# A nanobody interface on an EthD family reductase

The target, an EthD family reductase: MIKITFCLTRLPHLSREAFQTYWRETHAPLVAARAELLKIRRYVQSHTLPDEAFAGLAASRAGPPAYDGVAELWWDRIEDLGSDDPAARRAGLELLEDERNFIDLAKSPIFLVEEHEIVRR

The starting nanobody: QVQLVESGGALVQPGGSLRLSCAASGFAFKYANMRWYRQAPGKEREWVAGINASDSSTSYEDSVEGRFTISRDDARNTVYLQMNSLKPEDTAVYYCAAIIFLLLLTPETYWGQGTQVTVSS

Predicted complex (target, then binder):
Amino acid sequence: MIKITFCLTRLPHLSREAFQTYWRETHAPLVAARAELLKIRRYVQSHTLPDEAFAGLAASRAGPPAYDGVAELWWDRIEDLGSDDPAARRAGLELLEDERNFIDLAKSPIFLVEEHEIVRR
Amino acid sequence: QVQLVESGGALVQPGGSLRLSCAASGFAFKYANMRWYRQAPGKEREWVAGINASDSSTSYEDSVEGRFTISRDDARNTVYLQMNSLKPEDTAVYYCAAIIFLLLLTPETYWGQGTQVTVSS
Repeated sequence: MIKITFCLTRLPHLSREAFQTYWRETHAPLVAARAELLKIRRYVQSHTLPDEAFAGLAASRAGPPAYDGVAELWWDRIEDLGSDDPAARRAGLELLEDERNFIDLAKSPIFLVEEHEIVRR
Repeated sequence: QVQLVESGGALVQPGGSLRLSCAASGFAFKYANMRWYRQAPGKEREWVAGINASDSSTSYEDSVEGRFTISRDDARNTVYLQMNSLKPEDTAVYYCAAIIFLLLLTPETYWGQGTQVTVSS
């Protein structure tokens, strides 16, 4: 199992609410429609709450501003991430092009992760 | 910069053995599929053996199966080809190749410069 974490920063002209609405209502269906072709096993959107909901938590760490959301995607194997199938490649490019409609890509880190479950209760 | 450097090619008698090495740098070796190819004079480059990143599964061209063994050492970023029971037909330049998987894009293949293997009495 391989996982990608994508920490999303919205385009400057969007409110967080407009960004999250587009993400859930426009972009998510585009991903879902292409999930089988792209071999996506799981896709989860974490929508950042209004800053007030966690202001004390964030302030205690003096960290950078929160991202507007986090996408997590899972594949069975690293070999499933890319494809030389023209249809799969087109599907991937269509999703990348739609990301440009709401995501500030230059400020949105995307990276591979290995999960380590430390506590399960 | 992706870099693949083959070594271990030599002149050897029929029935002999050689171990080829391919040192890799400039990419996440652990997550790349590795291949060996060979090219005899006047012929097309042909696939010889492969080892996958996700499960370390191996595959071989029919004429080398049972005689050649591909392996990888992720700690040393190196792929090996152990060649036993060498025949004159195995005479070729041997190339290491790395297949790098890119999210939503066609996998990219990178090539080494090659190492000469000559099998003759």

The target site combines hydrophobic strand residues (Ile2, Ile4, Trp75) with helical ones (Leu38, Ile78, Leu81, Leu95). It also includes a loop from Gly82 to Asp84 and the charged side chains of Glu79, Arg89 and Glu114. The nanobody meets it with all three binding loops, CDR1 to CDR3.

All structures and binding outcomes here are computed rather than measured. Numbering is sequential along each chain, not an antibody scheme. Substituted residues are always the nanobody's, and their contact partners the target's. Each variant is built on and compared with the reference, the best design so far.

## Around target Glu114, Glu79 and the Gly82 loop

The first variant changes Tyr31 to Leu and Ser54 to Tyr. In CDR1, Tyr31 rests against target Ile2 and Ile78 and hydrogen-bonds to Glu114. In CDR2, Ser54 lies against Arg77 and hydrogen-bonds to Glu79. With this pair, predicted binding suffers. No reliable complex emerges. Both substitutions disturb hydrogen-bonding side chains, so either could be responsible.

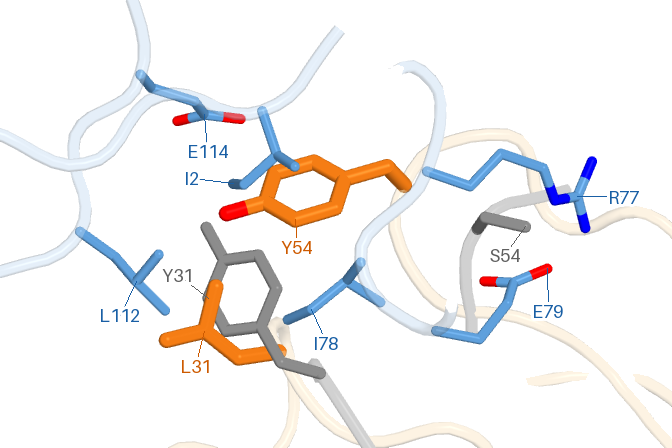
Ser54 to Tyr and Tyr31 to Leu near target Ile2, Glu79 and Glu114, with old side chains gray, new ones orange and target residues blue. The close-ups each come from a single predicted structure, whose polar contacts are dashed; a bond that most other predictions lack is treated as absent in the text.

Next come Tyr31 to Asp and, in CDR3, Thr106 to Gly, replacing the ring beside target Ile78 and a hydrogen-bond partner of Arg89. Set against the reference, this variant is predicted to bind more weakly. Its placement is uncertain. Aspartate might repel Glu114, but the pairing does not isolate that effect.

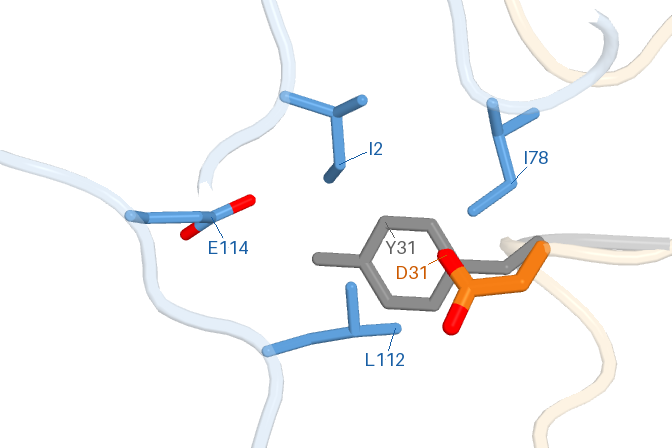
Tyr31 to Asp, laid onto the reference pose, beside target Ile2, Ile78 and Glu114.

Ala53 to Tyr enlarges a CDR2 residue whose backbone hydrogen-bonds to target Glu79. This variant is expected to show weaker binding than the reference. It has no dependable pose, perhaps because a bulky ring cannot fit where the backbone approaches so closely.

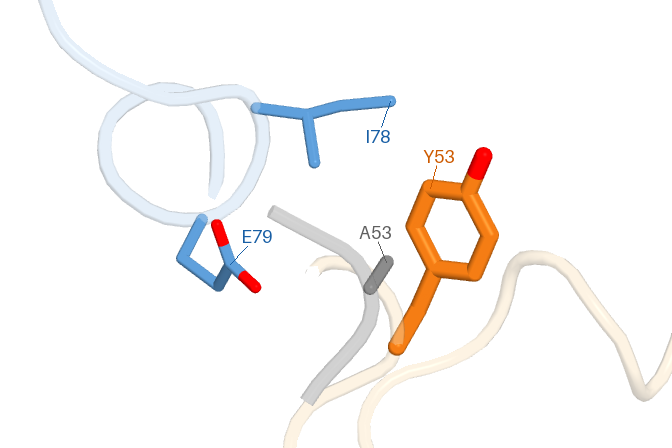
Ala53 to Tyr beside target Ile78 and Glu79.

Asn33 to Lys alters a CDR1 residue lying against target Glu79. The computed effect is unfavorable for binding. No trustworthy arrangement results. Although lysine could in principle pair with glutamate, this position may need asparagine's compact, neutral amide.

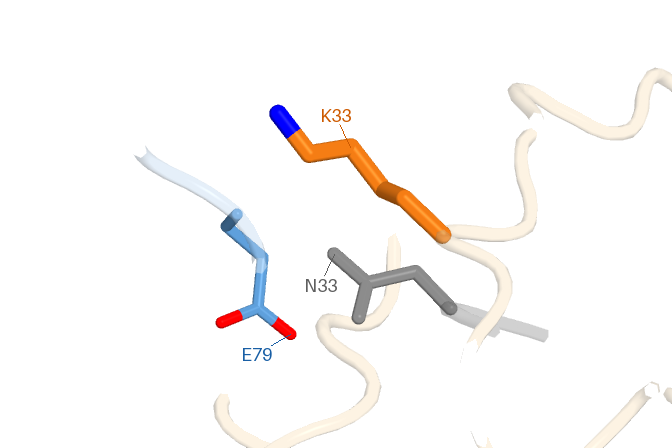
Asn33 to Lys beside target Glu79.

Pro107 to Gly removes a CDR3 ring that sits against target Gly82 and Ser83. Modelled binding strength seems lower than for the reference. The binding geometry is unresolved, but glycine plausibly gives up both contact surface and backbone rigidity.

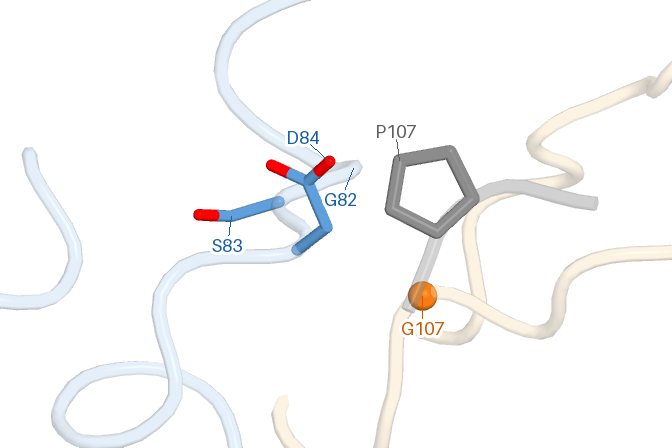
Pro107 to Gly beside target Gly82, Ser83 and Asp84.

Asn52 to Thr changes a CDR2 residue that only grazes target Glu79. In a word, the prediction is better. Threonine also just brushes Glu79, so the contacts do not explain the gain. This variant becomes the reference, carrying Thr52 forward.

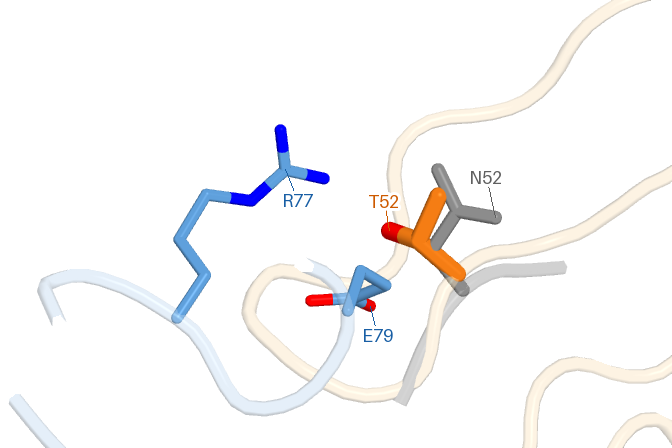
Asn52 to Thr near target Arg77 and Glu79.

Tyr31 to Asn and Asn33 to Asp come together. In this reference, Tyr31 leans on and hydrogen-bonds to target Glu114, while Asn33 meets Glu79. Here predicted binding suffers greatly. The nanobody cannot be placed with confidence. Asn31 may be too short to reach Glu114, and Asp33 may repel Glu79.

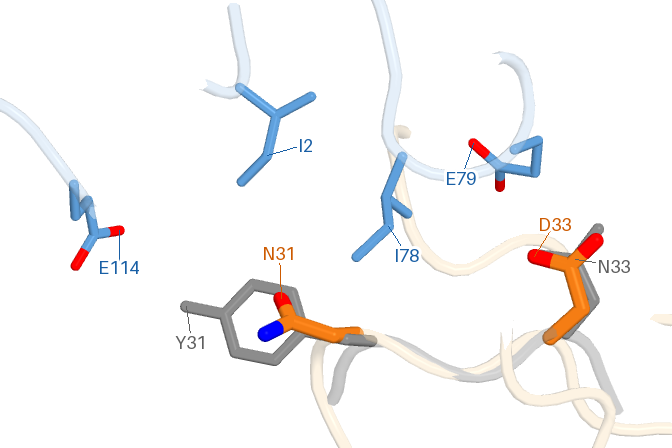
Tyr31 to Asn and Asn33 to Asp near target Ile78, Glu79 and Glu114.

Lys30 to Val replaces a CDR1 residue salt-bridged to target Glu114, while Phe101 to Tyr modifies a CDR3 ring against Ile78 and Glu79. Compared with the reference, the variant binds more weakly in the model. Tyr101 keeps the same partners, but Val30 makes no lasting contact, and nanobody Tyr31 also loses its hold on Glu114. That points toward the missing lysine, although neither substitution is tested alone.

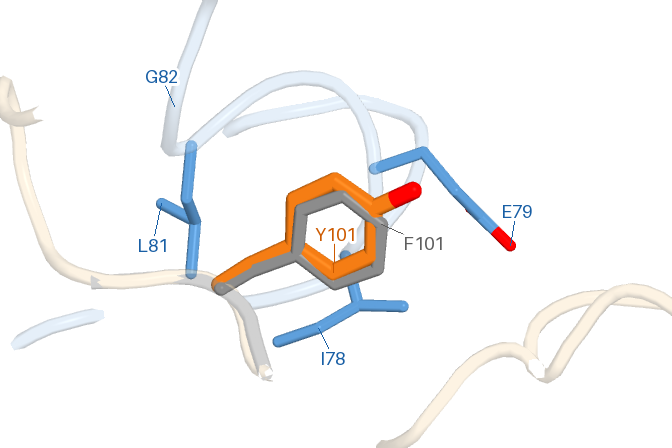
Phe101 to Tyr beside target Ile78, Glu79 and Leu81.

## The CDR3 contacts and the CDR1 flank

Thr106 to Gly now appears alone, replacing the residue that hydrogen-bonds to target Arg89. This variant is expected to show stronger binding than the reference. Gly106 only skims Gly82, Ser83 and Arg89. Nanobody Pro107 gains contact with target Asp84, while nanobody Leu104 loses its contact with Leu38 and its backbone hydrogen bond with Leu81. Glycine may let the loop settle more comfortably, though these mixed changes offer no clear explanation. Gly106 joins the reference, and its result suggests that Asp31 was the liability in their earlier pairing.

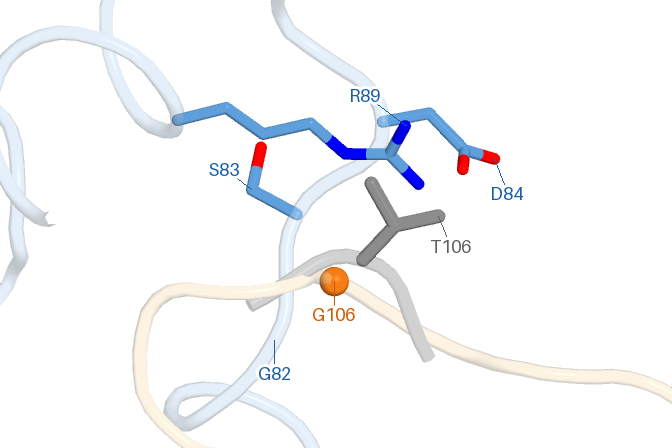
Thr106 to Gly near target Gly82, Ser83, Asp84 and Arg89.

Tyr31 to Ala removes the side chain now touching target Ile78 and Glu114 and hydrogen-bonding to the latter. The computed effect is strongly unfavorable for binding. No convincing pose remains. This substitution isolates the tyrosine's importance, which probably comes from a ring that covers surface and a hydroxyl that reaches the carboxylate.

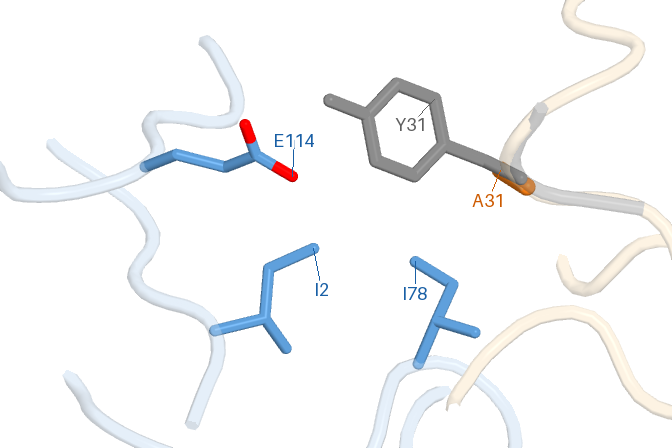
Tyr31 to Ala, laid onto the reference pose, near target Ile2, Ile78 and Glu114.

Tyr31 to Leu, at the same contact with target Ile78 and Glu114, is next paired with Pro107 to Thr, where proline lies along Gly82, Ser83 and Asp84. Predicted binding strength seems lower than for the reference. Leu31 makes only glancing contact with Ile78 and Leu112, while Thr107 touches Gly82 and hydrogen-bonds to Asp84. Nanobody Leu103 shifts from Trp75 to Leu81 and Leu112, and nanobody Leu104 from Gly92 to Trp75. The new hydrogen bond apparently cannot offset the combined losses and rearrangement.

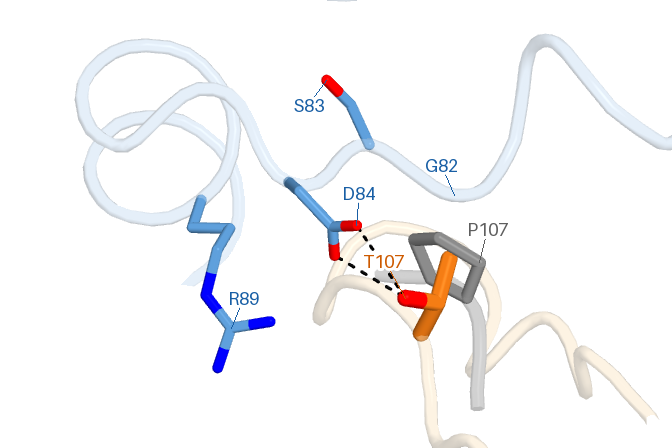
Pro107 to Thr beside target Gly82, Ser83 and Asp84.

Leu103 to Ile and Leu105 to Gly both fall in CDR3. Leu103 nestles against target Ile4 and Trp75, and the Leu105 backbone hydrogen-bonds to Arg89. Summed up in a word, the prediction is worse. Ile103 keeps Ile4 but trades Trp75 for Leu81, Gly105 scarcely reaches Arg89, and nanobody Pro107 loses Asp84. Isoleucine's branching near the backbone may fit less well, or glycine may loosen the loop.

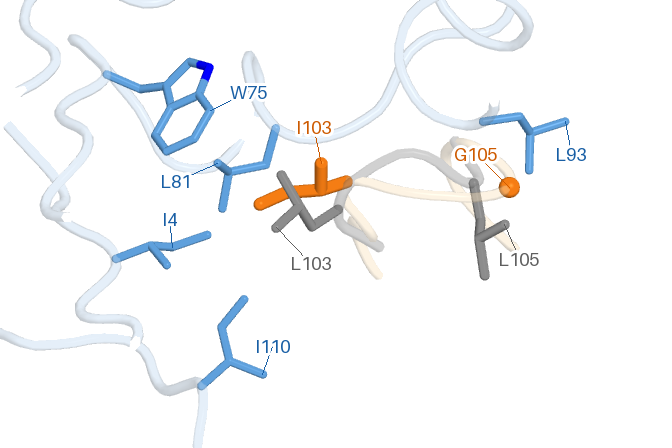
Leu103 to Ile and Leu105 to Gly near target Ile4, Trp75 and Leu81.

Asn33 to Leu swaps the amide against target Glu79 for a hydrocarbon of similar size. With this substitution, predicted binding suffers badly. The model finds no reliable arrangement. Together with the lysine and aspartate variants, this suggests that a neutral, polar group best suits the spot beside the glutamate.

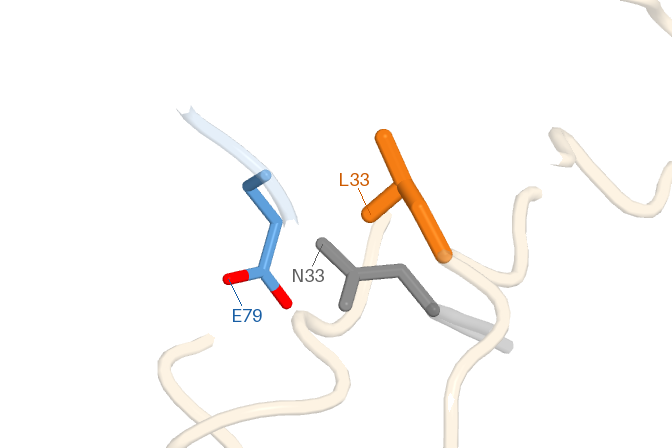
Asn33 to Leu beside target Glu79.

Lys30 to Thr and Tyr31 to His replace both partners of target Glu114, one salt-bridged to it and the other hydrogen-bonded. Against the reference, this variant is predicted to bind far more weakly. Its contacts cannot be assigned with confidence, but both shorter side chains may fail to reach Glu114.

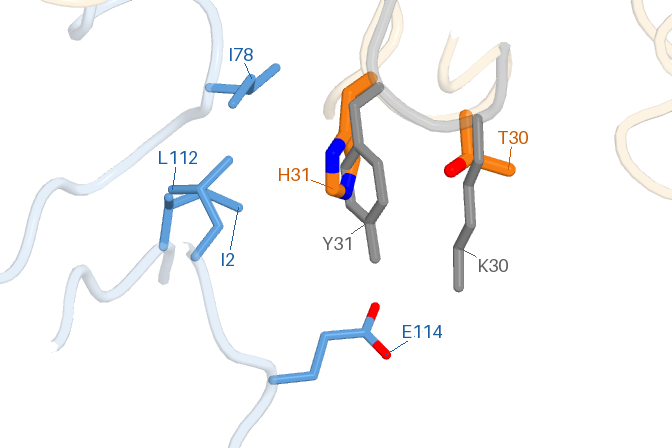
Tyr31 to His and Lys30 to Thr near target Ile2, Ile78 and Glu114.

Leu104 to Tyr comes with Glu108 to Pro, both in CDR3. Leu104 sits against target Gly92 and Leu96, whereas Glu108 has no consistent partner. This variant is expected to show much stronger binding than the reference. Tyr104 contacts Leu38, Gly92 and Leu95, and the backbone hydrogen bond with Leu81 returns. Pro108 has no consistent partner either. The larger ring may fill the space beside the tiny Gly92, and proline may stiffen the loop, but their contributions cannot be separated. Both are kept.

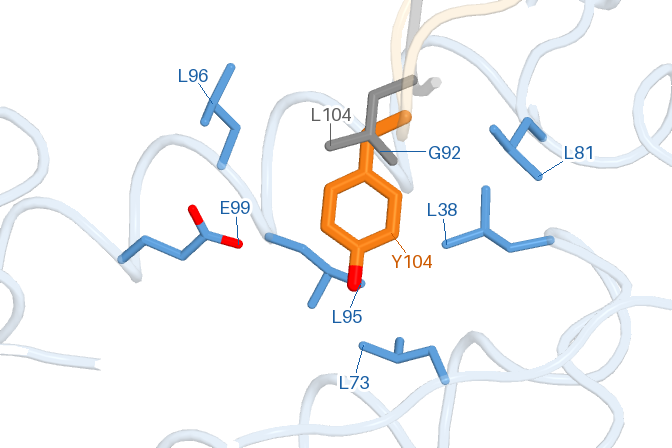
Leu104 to Tyr among target Leu38, Leu81, Gly92 and Leu95.

## The whole interface

The best design overall combines Asn52 to Thr, Leu104 to Tyr, Thr106 to Gly and Glu108 to Pro, and is predicted to bind far better than the start.

Its sequence: QVQLVESGGALVQPGGSLRLSCAASGFAFKYANMRWYRQAPGKEREWVAGITASDSSTSYEDSVEGRFTISRDDARNTVYLQMNSLKPEDTAVYYCAAIIFLLYLGPPTYWGQGTQVTVSS

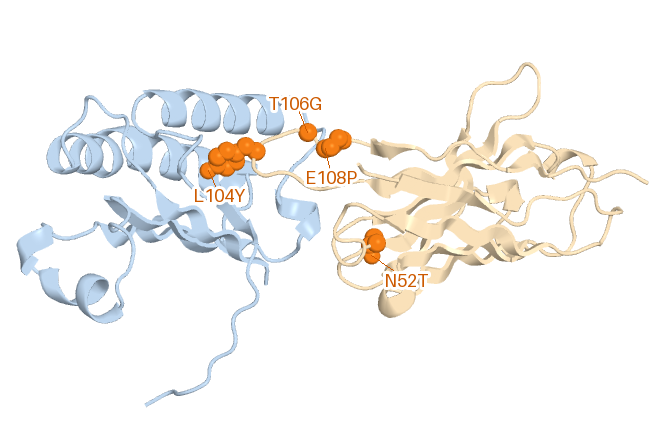
The final complex, with the target pale blue, the nanobody pale orange and side chains that differ from the start as orange spheres.

The predictions favor a binder that holds target Glu114 with a long, positive Lys30 and an aromatic, hydrogen-bonding Tyr31. Around target Glu79, they favor compact, neutral residues (Asn33, Thr52, Ala53 and Ser54), with the ring of nanobody Phe101 against target Ile78.

In CDR3, they favor Leu103 against target Ile4 and Trp75, and Tyr104, accompanied by Pro108, against the hydrophobic helical surface. Along the target's Gly82 loop, they prefer a flexible Gly106 followed by a rigid Pro107.

They argue against replacing Tyr31, placing a charge or a leucine at position 33, and adding bulk at position 53. Glycine has to be judged position by position, since it improves predicted binding at 106 and weakens it at 107.